Substitutions in a nanobody directed against a DUF1871 family protein

The target, a DUF1871 family protein from Pseudomonadota (possibly a single domain of it): MNSSTNALEIEVHKILLQEWDPIGIQSIPEAQNEYDSYVLGICKMLGEGLATEKLYEHLRWIESEHMGLDGDEHHTGHVAKKLANLLK

The starting nanobody: QVQLVESGGGLVQAGGSLRLSCAASGILLILLKMAWYRQDPGKQRALVARINPKGKAEYDDSVKGRFTISRDNAKNTVHLQMNSLKPEDTAVYYCNAYRLATYRNYWGQGTQVTVSS

Predicted structure:
């Protein structure tokens, strides 16, 4: 069904908000959907079987090039591994 | 509806100070990278100062040490403290907001700063 959110999208959304959260908004009720625009793209990358390193590079690109943040390479690496494990 | 409203501009003598304010409504400031731009007649807008949600600031070389950008998340405002003003600082100053997660830019209508010698 095109109107339902599948289990992968739910888990990716949780990880982006609760683990990745480069802006620091996870506890702000008005901002819970702020990362939604990234969820489907990451789900597509996972469904295509892209390597963990590609997920890492994608997240780092968002943090640095779009958001202008220094980021935390080790933290983002852990997030990428957690995302990659969703389809094991 | 996201809106940005600048205030604090005006006429000031060289060597004086002004404090510009930019009030954001319709969106939380923490979701935004904020900036001040200036525009001289007949020219494109130029970056003066920028501050990310974590408080890291960047400045154009011409204003380093004289201007300070800051953010007050509780009041949903960003400020530009302009010290040691020079006649060449005369311009219209614009507040800019960039929504990090959606890449959208928002602009205020500008506030005039005039520095007389």
């Amino acid at each position: 069904m095109n109107s339902s959110t599948n289990a992968l999208e739910i888990e990716v959304h949780k990880i982006l908000l609760q683990e990745w959260d480069p802006i620091g908004i996870q506890s702000i009720p008005e901002a819970q959907n702020e990362y939604d625009s990234y969820v489907l793209g990451i789900c597509k990358m996972l469904g295509e079987g892209l390597a963990t390193e590609k997920l890492y590079e994608h997240l780092r690109w968002i943090e640095s090039e779009h958001m202008g943040l220094d980021g935390d390479e080790h933290h983002t690496g852990h997030v990428a591994k957690k995302l990659a494990n969703l389809l094991k | 509806q996201v809106q940005l409203v600048e205030s604090g501009g005006g006429l000031v003598q060289a060597g004086g100070s002004l404090r510009l304010s930019c009030a954001a409504s319709g969106i939380l400031l923490i979701l935004l990278k904020m900036a001040w731009y200036r525009q001289d007649p007949g020219k494109q807008r130029a970056l003066v100062a920028r501050i990310n949600p974590k408080g890291k600031a960047e400045y154009d070389d011409s204003v380093k040490g004289r201007f300070t950008i800051s953010r007050d998340n509780a009041k949903n405002t960003v400020h530009l403290q302009m010290n040691s003003l020079k006649p060449e600082d005369t311009a219209v100053y614009y507040c800019n907001a960039y929504r990090l997660a959606t890449y959208r830019n928002y602009w205020g209508q500008g506030t005039q700063v005039t520095v007389s010698s």

The site combines helical target residues (Glu34, Ser37, Tyr38 and Glu65 to Met67) with loop residues (Pro22 to Ile25, Ile28, Ala31 and Gly68 to Asp70), placing hydrophobic side chains alongside acidic ones. Numbering is sequential along each chain and follows no antibody scheme. All structures and changes in binding described here are computed, not measured. Each variant alters the nanobody of the working design, the best so far, and replaces it only if predicted to be superior.

1. L100F and A101W enlarge CDR3, where Leu100 packs against target Ile23 and Met67, and Ala101 lies on target Glu34 with a backbone hydrogen bond to Ser37. Predicted binding is reduced. The model cannot place the variant reliably, perhaps because the rings crowd this closely fitted turn.

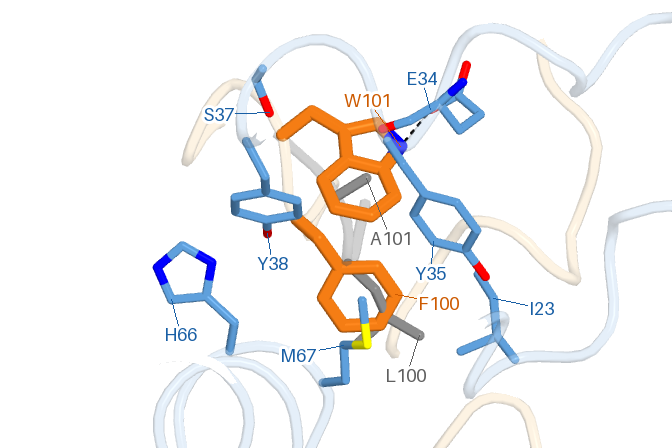
L100F and A101W near target Ile23, Glu34, Ser37 and Met67, with old side chains gray, new ones orange and target residues blue. The close-ups each come from a single predicted structure, whose polar contacts are dashed; the description keeps to bonds found in a majority of the models.

2. N52M replaces a CDR2 asparagine resting on target Leu69, while L100Y replaces the leucine on target Ile23 and Met67. The pair is predicted to impair binding. No dependable pose emerges; either larger side chain may lack room.

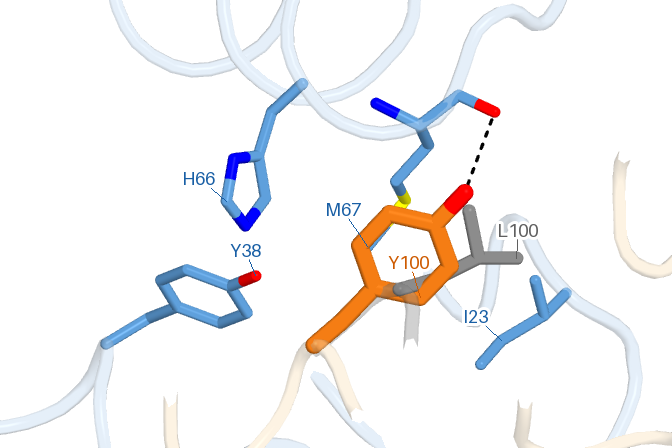
L100Y with target Ile23, Tyr38, His66 and Met67.

3. L28V and I30Y alter CDR1, where Leu28 grazes target Ile28 and Glu30, and Ile30 packs on target Ile28. This variant is less likely to bind, by the model. Its placement is uncertain, and a shortened leucine or a bulky tyrosine could each spoil the hydrophobic fit.

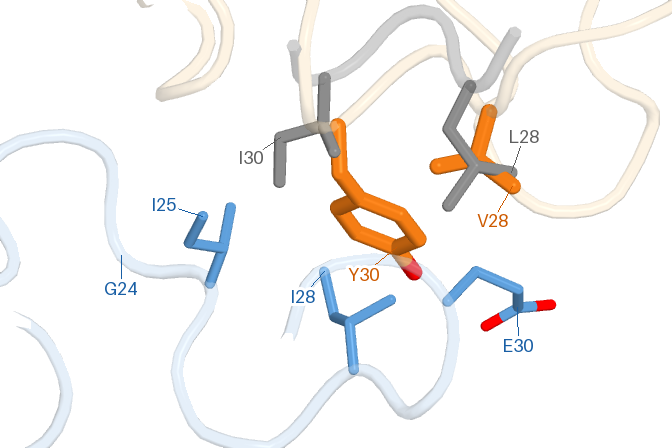
L28V and I30Y beside target Ile25, Ile28 and Glu30.

4. N52G removes the side chain lying on target Leu69, and Y103R replaces a CDR3 tyrosine packed against target His66. Predicted binding is greatly improved, and this becomes the working design. Gly52 only brushes target Gly68, while Arg103 keeps the His66 contact. Nanobody Leu28 now packs on target Ile28, nanobody Ile30 moves to target Ile23 and Ile25, and Ala101 loses its hydrogen bond to target Ser37. Glycine may let the loops settle more closely, although the substitutions' effects cannot be separated.

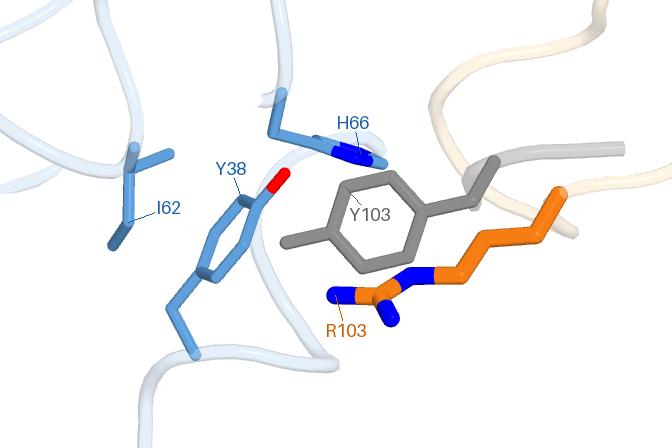
Y103R with target Tyr38, Ile62 and His66.

5. K54V and R103H replace CDR2 Lys54, which hydrogen-bonds to the target's Pro22 backbone and packs on Ile23 and Leu69, and Arg103, on target His66. The combination is predicted to be strongly deleterious. No trustworthy complex results, possibly because valine has neither lysine's reach nor its hydrogen-bonding amine.

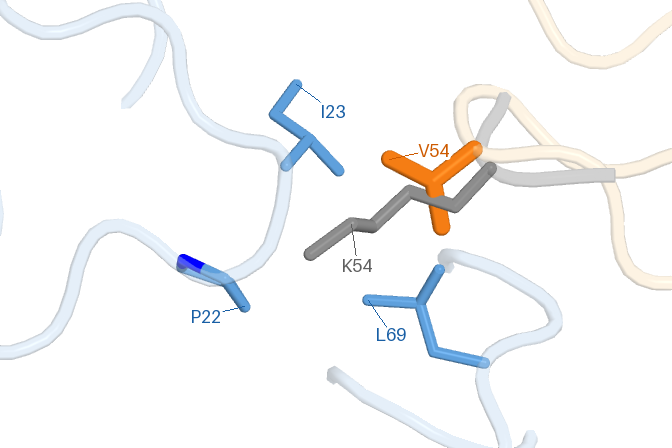
K54V with target Pro22, Ile23 and Leu69.

6. L31Y changes a CDR1 leucine against target Ala31 and Glu34, and R99T changes the CDR3 arginine that forms a salt bridge with that glutamate. Predicted binding is sharply reduced. The pose is unresolved, but threonine cannot supply the positive charge, a plausible cause.

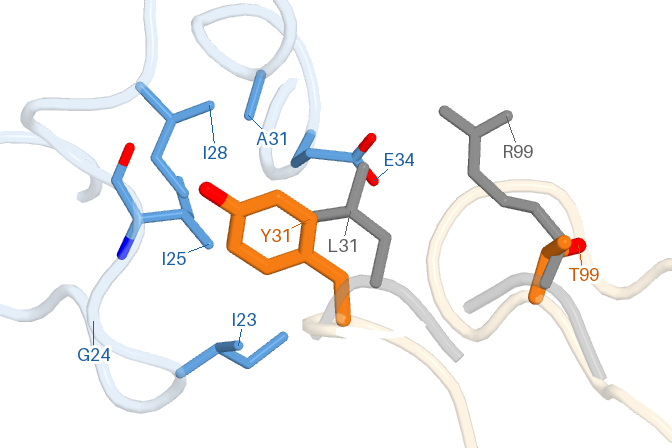
L31Y and R99T, laid onto the earlier design's pose, near target Ile25, Ala31 and Glu34.

7. Y98W and R103S exchange two CDR3 residues that pack against target His66. The variant is far inferior by the score, with no reliable placement. Enlarging one side chain while shortening the other may disrupt their fit around the histidine.

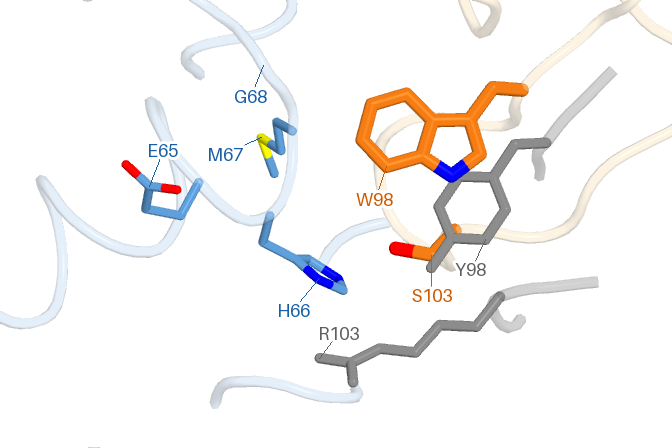
Y98W and R103S with target Glu65 to Gly68.

8. P53Q replaces the CDR2 proline on target Ile23 and Leu69, and Y98E the tyrosine on target His66. Together they are predicted to impair binding. The nanobody shifts: Gln53 hydrogen-bonds to the target's Ile23 backbone, Ala101 gains backbone hydrogen bonds to target Tyr38 and His66, and Glu98 finds no stable partner. Nanobody Ile30 returns to target Ile28, displacing nanobody Leu28. The new polar contacts apparently fail to repay the lost packing.

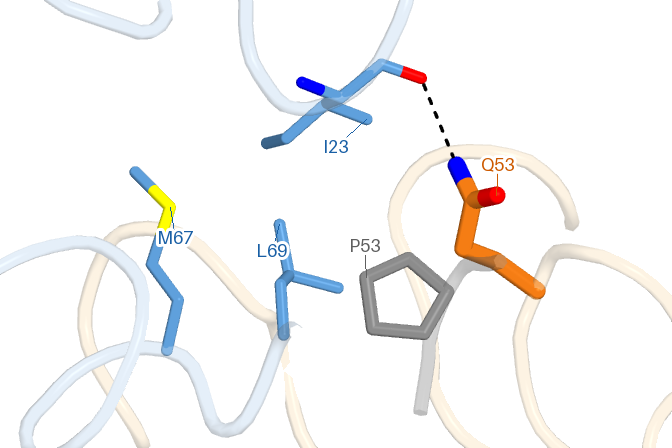
P53Q with target Ile23, Met67 and Leu69.

9. P53A trims the proline against target Ile23 and Leu69, while R99L replaces the arginine paired with target Glu34. The model finds this variant much less likely to bind and cannot settle its position. Loss of the salt bridge, or of proline's rigidity, could be responsible.

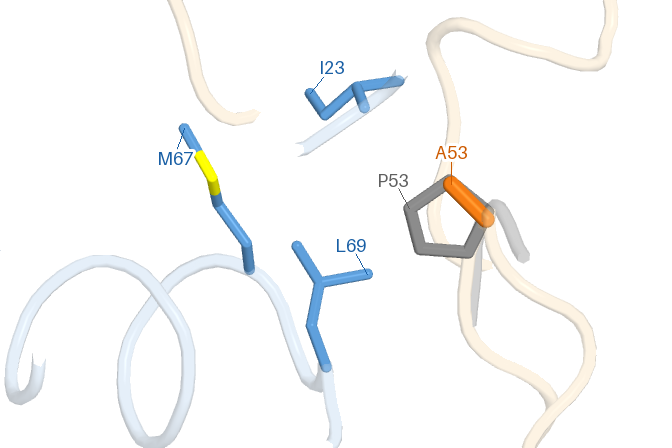
P53A, laid onto the earlier design's pose, with target Ile23, Met67 and Leu69.

10. L32F changes a CDR1 residue with no persistent target contact, and R103Y restores tyrosine in place of the arginine on target His66. The pair is predicted to be beneficial and enters the working design, alongside Gly52. Tyr103 packs on His66, while Phe32 also makes no lasting contact. The contacts do not explain the gain, which could stem from either substitution.

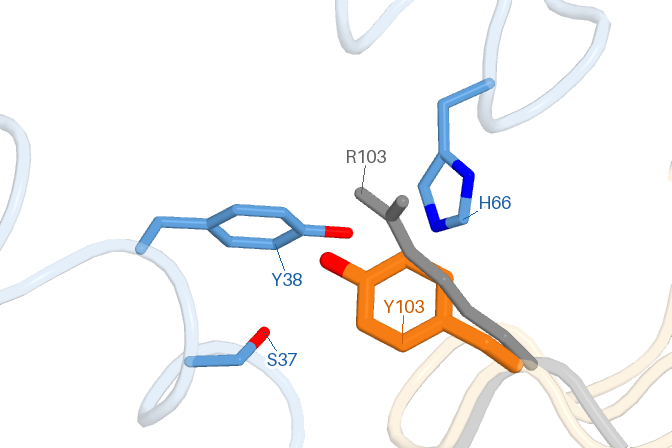
R103Y with target Ser37, Tyr38 and His66.

11. P53Y and Y98S replace the proline now resting on target Leu69 and the tyrosine on target His66. Predicted binding is greatly reduced, and the pose is indeterminate. Tyrosine may not fit proline's place, and serine offers the histidine little surface.

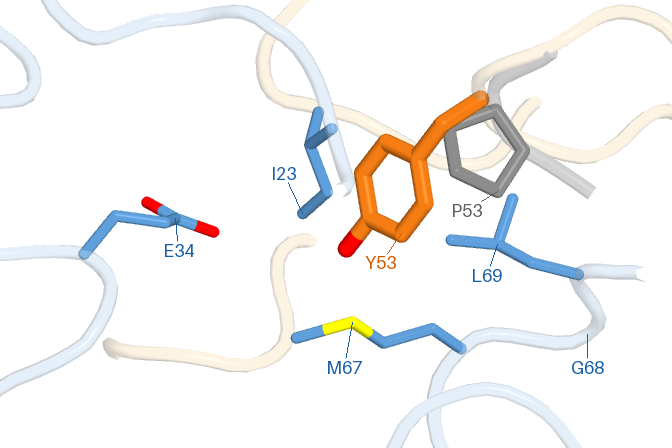
P53Y with target Ile23, Met67 and Leu69.

12. K54V and K56W replace CDR2 Lys54, bonded to the target's Pro22 backbone, and Lys56, which packs on target Leu69 and Asp70 and forms a salt bridge with the latter. This is predicted to impair binding severely. No credible arrangement is found, probably reflecting the loss of the amines that link this loop to the target.

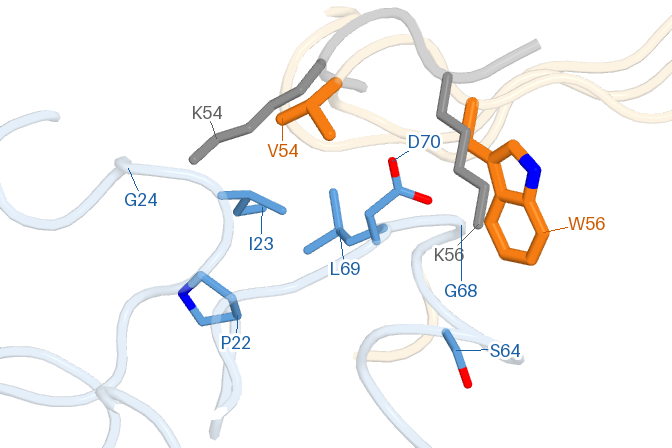
K54V and K56W with target Pro22, Ile23, Leu69 and Asp70.

13. Y98F removes the hydroxyl from the ring on target His66. L100S shortens a leucine that packs on target His66 and Met67 and hydrogen-bonds to His66 through its backbone. The variant is markedly inferior by the score and cannot be placed with confidence. Serine could retain the backbone bond, but hardly the hydrophobic packing.

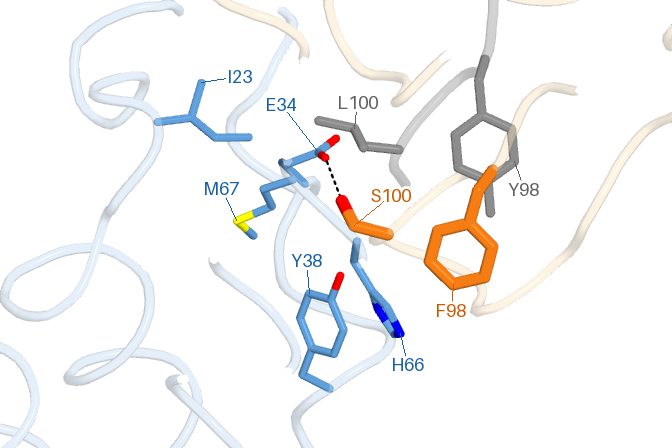
L100S and Y98F with target Ile23, His66 and Met67.

14. L31D and L100F replace the leucines on target Ala31 and Glu34, and on target His66 and Met67, respectively. Predicted binding is much reduced, with no well-defined complex. Aspartate may repel target Glu34, and phenylalanine may again be a poor fit.

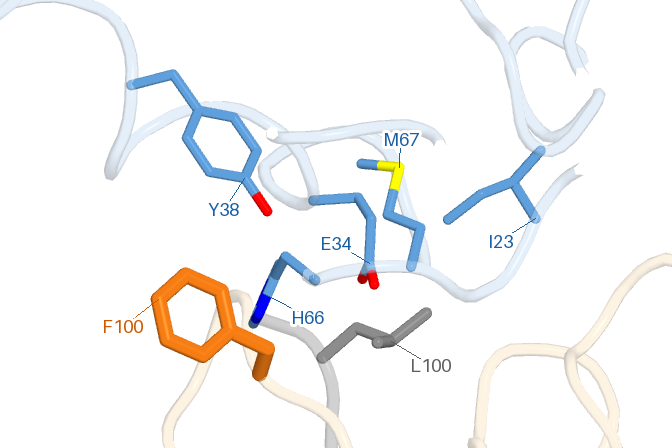
L100F, laid onto the earlier design's pose, with target Ile23, His66 and Met67.

15. K56E reverses the charge of the lysine paired with target Asp70, while Y98F alters the tyrosine on target His66. The combination is predicted to be highly deleterious. Phe98 keeps its contact, and Leu100 gains one with target Ile23. Glu56 still packs on target Leu69 and Asp70, even hydrogen-bonding to the Asp70 backbone, but now brings like charges together. Repulsion is a likely contributor, though the missing hydroxyl may also matter.

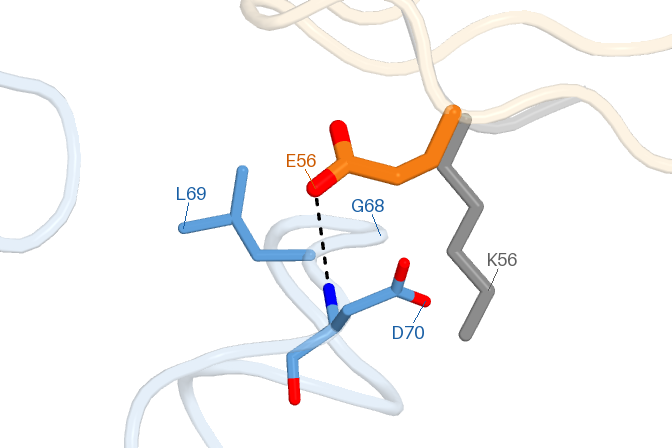
K56E with target Gly68, Leu69 and Asp70.

16. K54G removes the lysine spanning target Pro22, Ile23 and Leu69, and Y103I replaces the ring on target His66. By the model, the variant is far less likely to bind. Its orientation is uncertain; as with valine, losing the long side chain at position 54 may release CDR2.

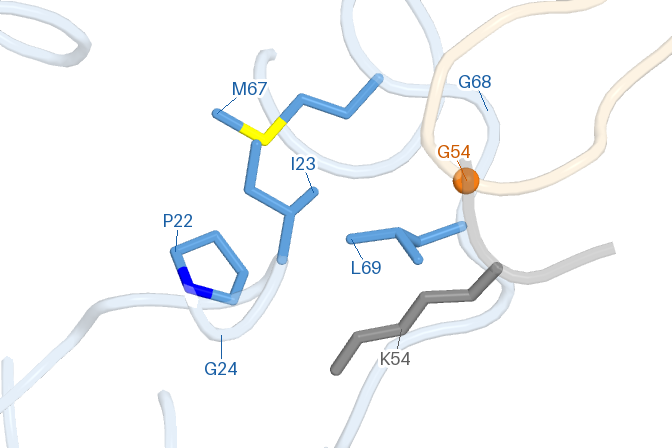
K54G with target Pro22, Ile23 and Leu69.

17. L31M exchanges the leucine on target Ala31 and Glu34 for methionine, and Y98F again alters the tyrosine on target His66. Predicted binding is greatly reduced. Both new residues keep the old contacts, which therefore offer no explanation. Every variant containing Y98F fares much worse, hinting at a role for the hydroxyl, but it is never tested alone.

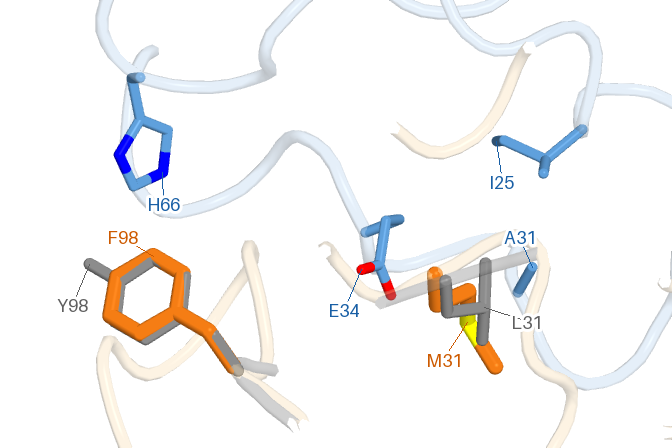
L31M and Y98F with target Ile25, Ala31, Glu34 and His66.

18. K33Y replaces a CDR1 lysine that hydrogen-bonds to the target's His66 backbone and packs on His66 and Met67; L100I changes the leucine against the same residues. The pair is predicted to impair binding strongly. No reliable pose is obtained, perhaps because tyrosine cannot reproduce the lysine's bond or isoleucine branches too near the backbone.

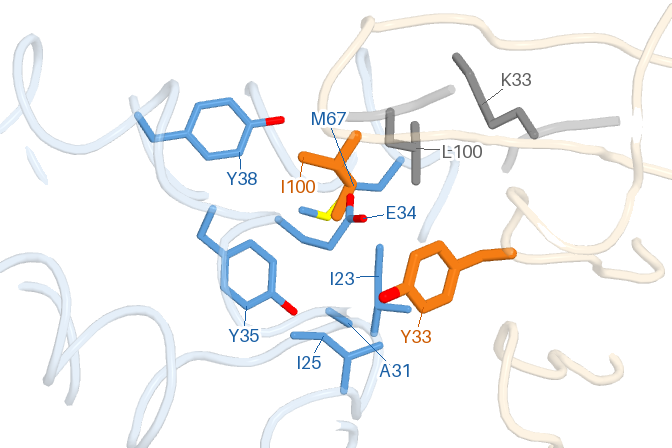
K33Y and L100I with target Ile23, Glu34, Tyr38 and Met67.

The best design overall is variant 10, which differs from the start only by L32F and N52G. Its interface is modelled with confidence, and its predicted binding is greatly improved.

Its sequence: QVQLVESGGGLVQAGGSLRLSCAASGILLILFKMAWYRQDPGKQRALVARIGPKGKAEYDDSVKGRFTISRDNAKNTVHLQMNSLKPEDTAVYYCNAYRLATYRNYWGQGTQVTVSS

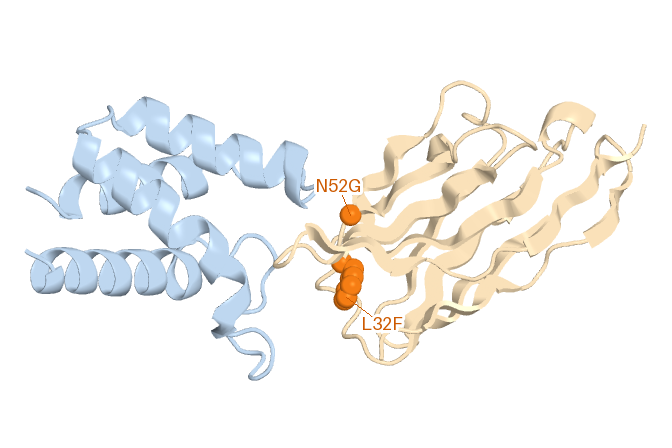
The final complex, with the target pale blue, the nanobody pale orange and side chains differing from the start as orange spheres.

Since all substitutions come in pairs, the preferences at single positions are inferences. The predictions favor surrounding target His66 and Met67 with nanobody Lys33 and Leu100, with Tyr98 and Tyr103 also against the histidine; arginine appears workable at 103. They favor positive partners for the target's acids, Arg99 for Glu34 and Lys56 for Asp70, and a long hydrogen-bond donor, Lys54, reaching the target's Pro22 backbone. Nanobody Leu28, Ile30, Leu31 and Pro53 supply aliphatic cover for target Ile28, Ile23, Ala31 and Leu69, respectively. Small residues seem to suit positions 52 and 101, and Phe32 is accommodated without a steady target contact. The predictions argue against acids facing Glu34 or Asp70, shortening the interface lysines or Arg99, replacing Tyr98 even with phenylalanine, and putting aromatic bulk in place of Pro53, Leu100 or Ala101.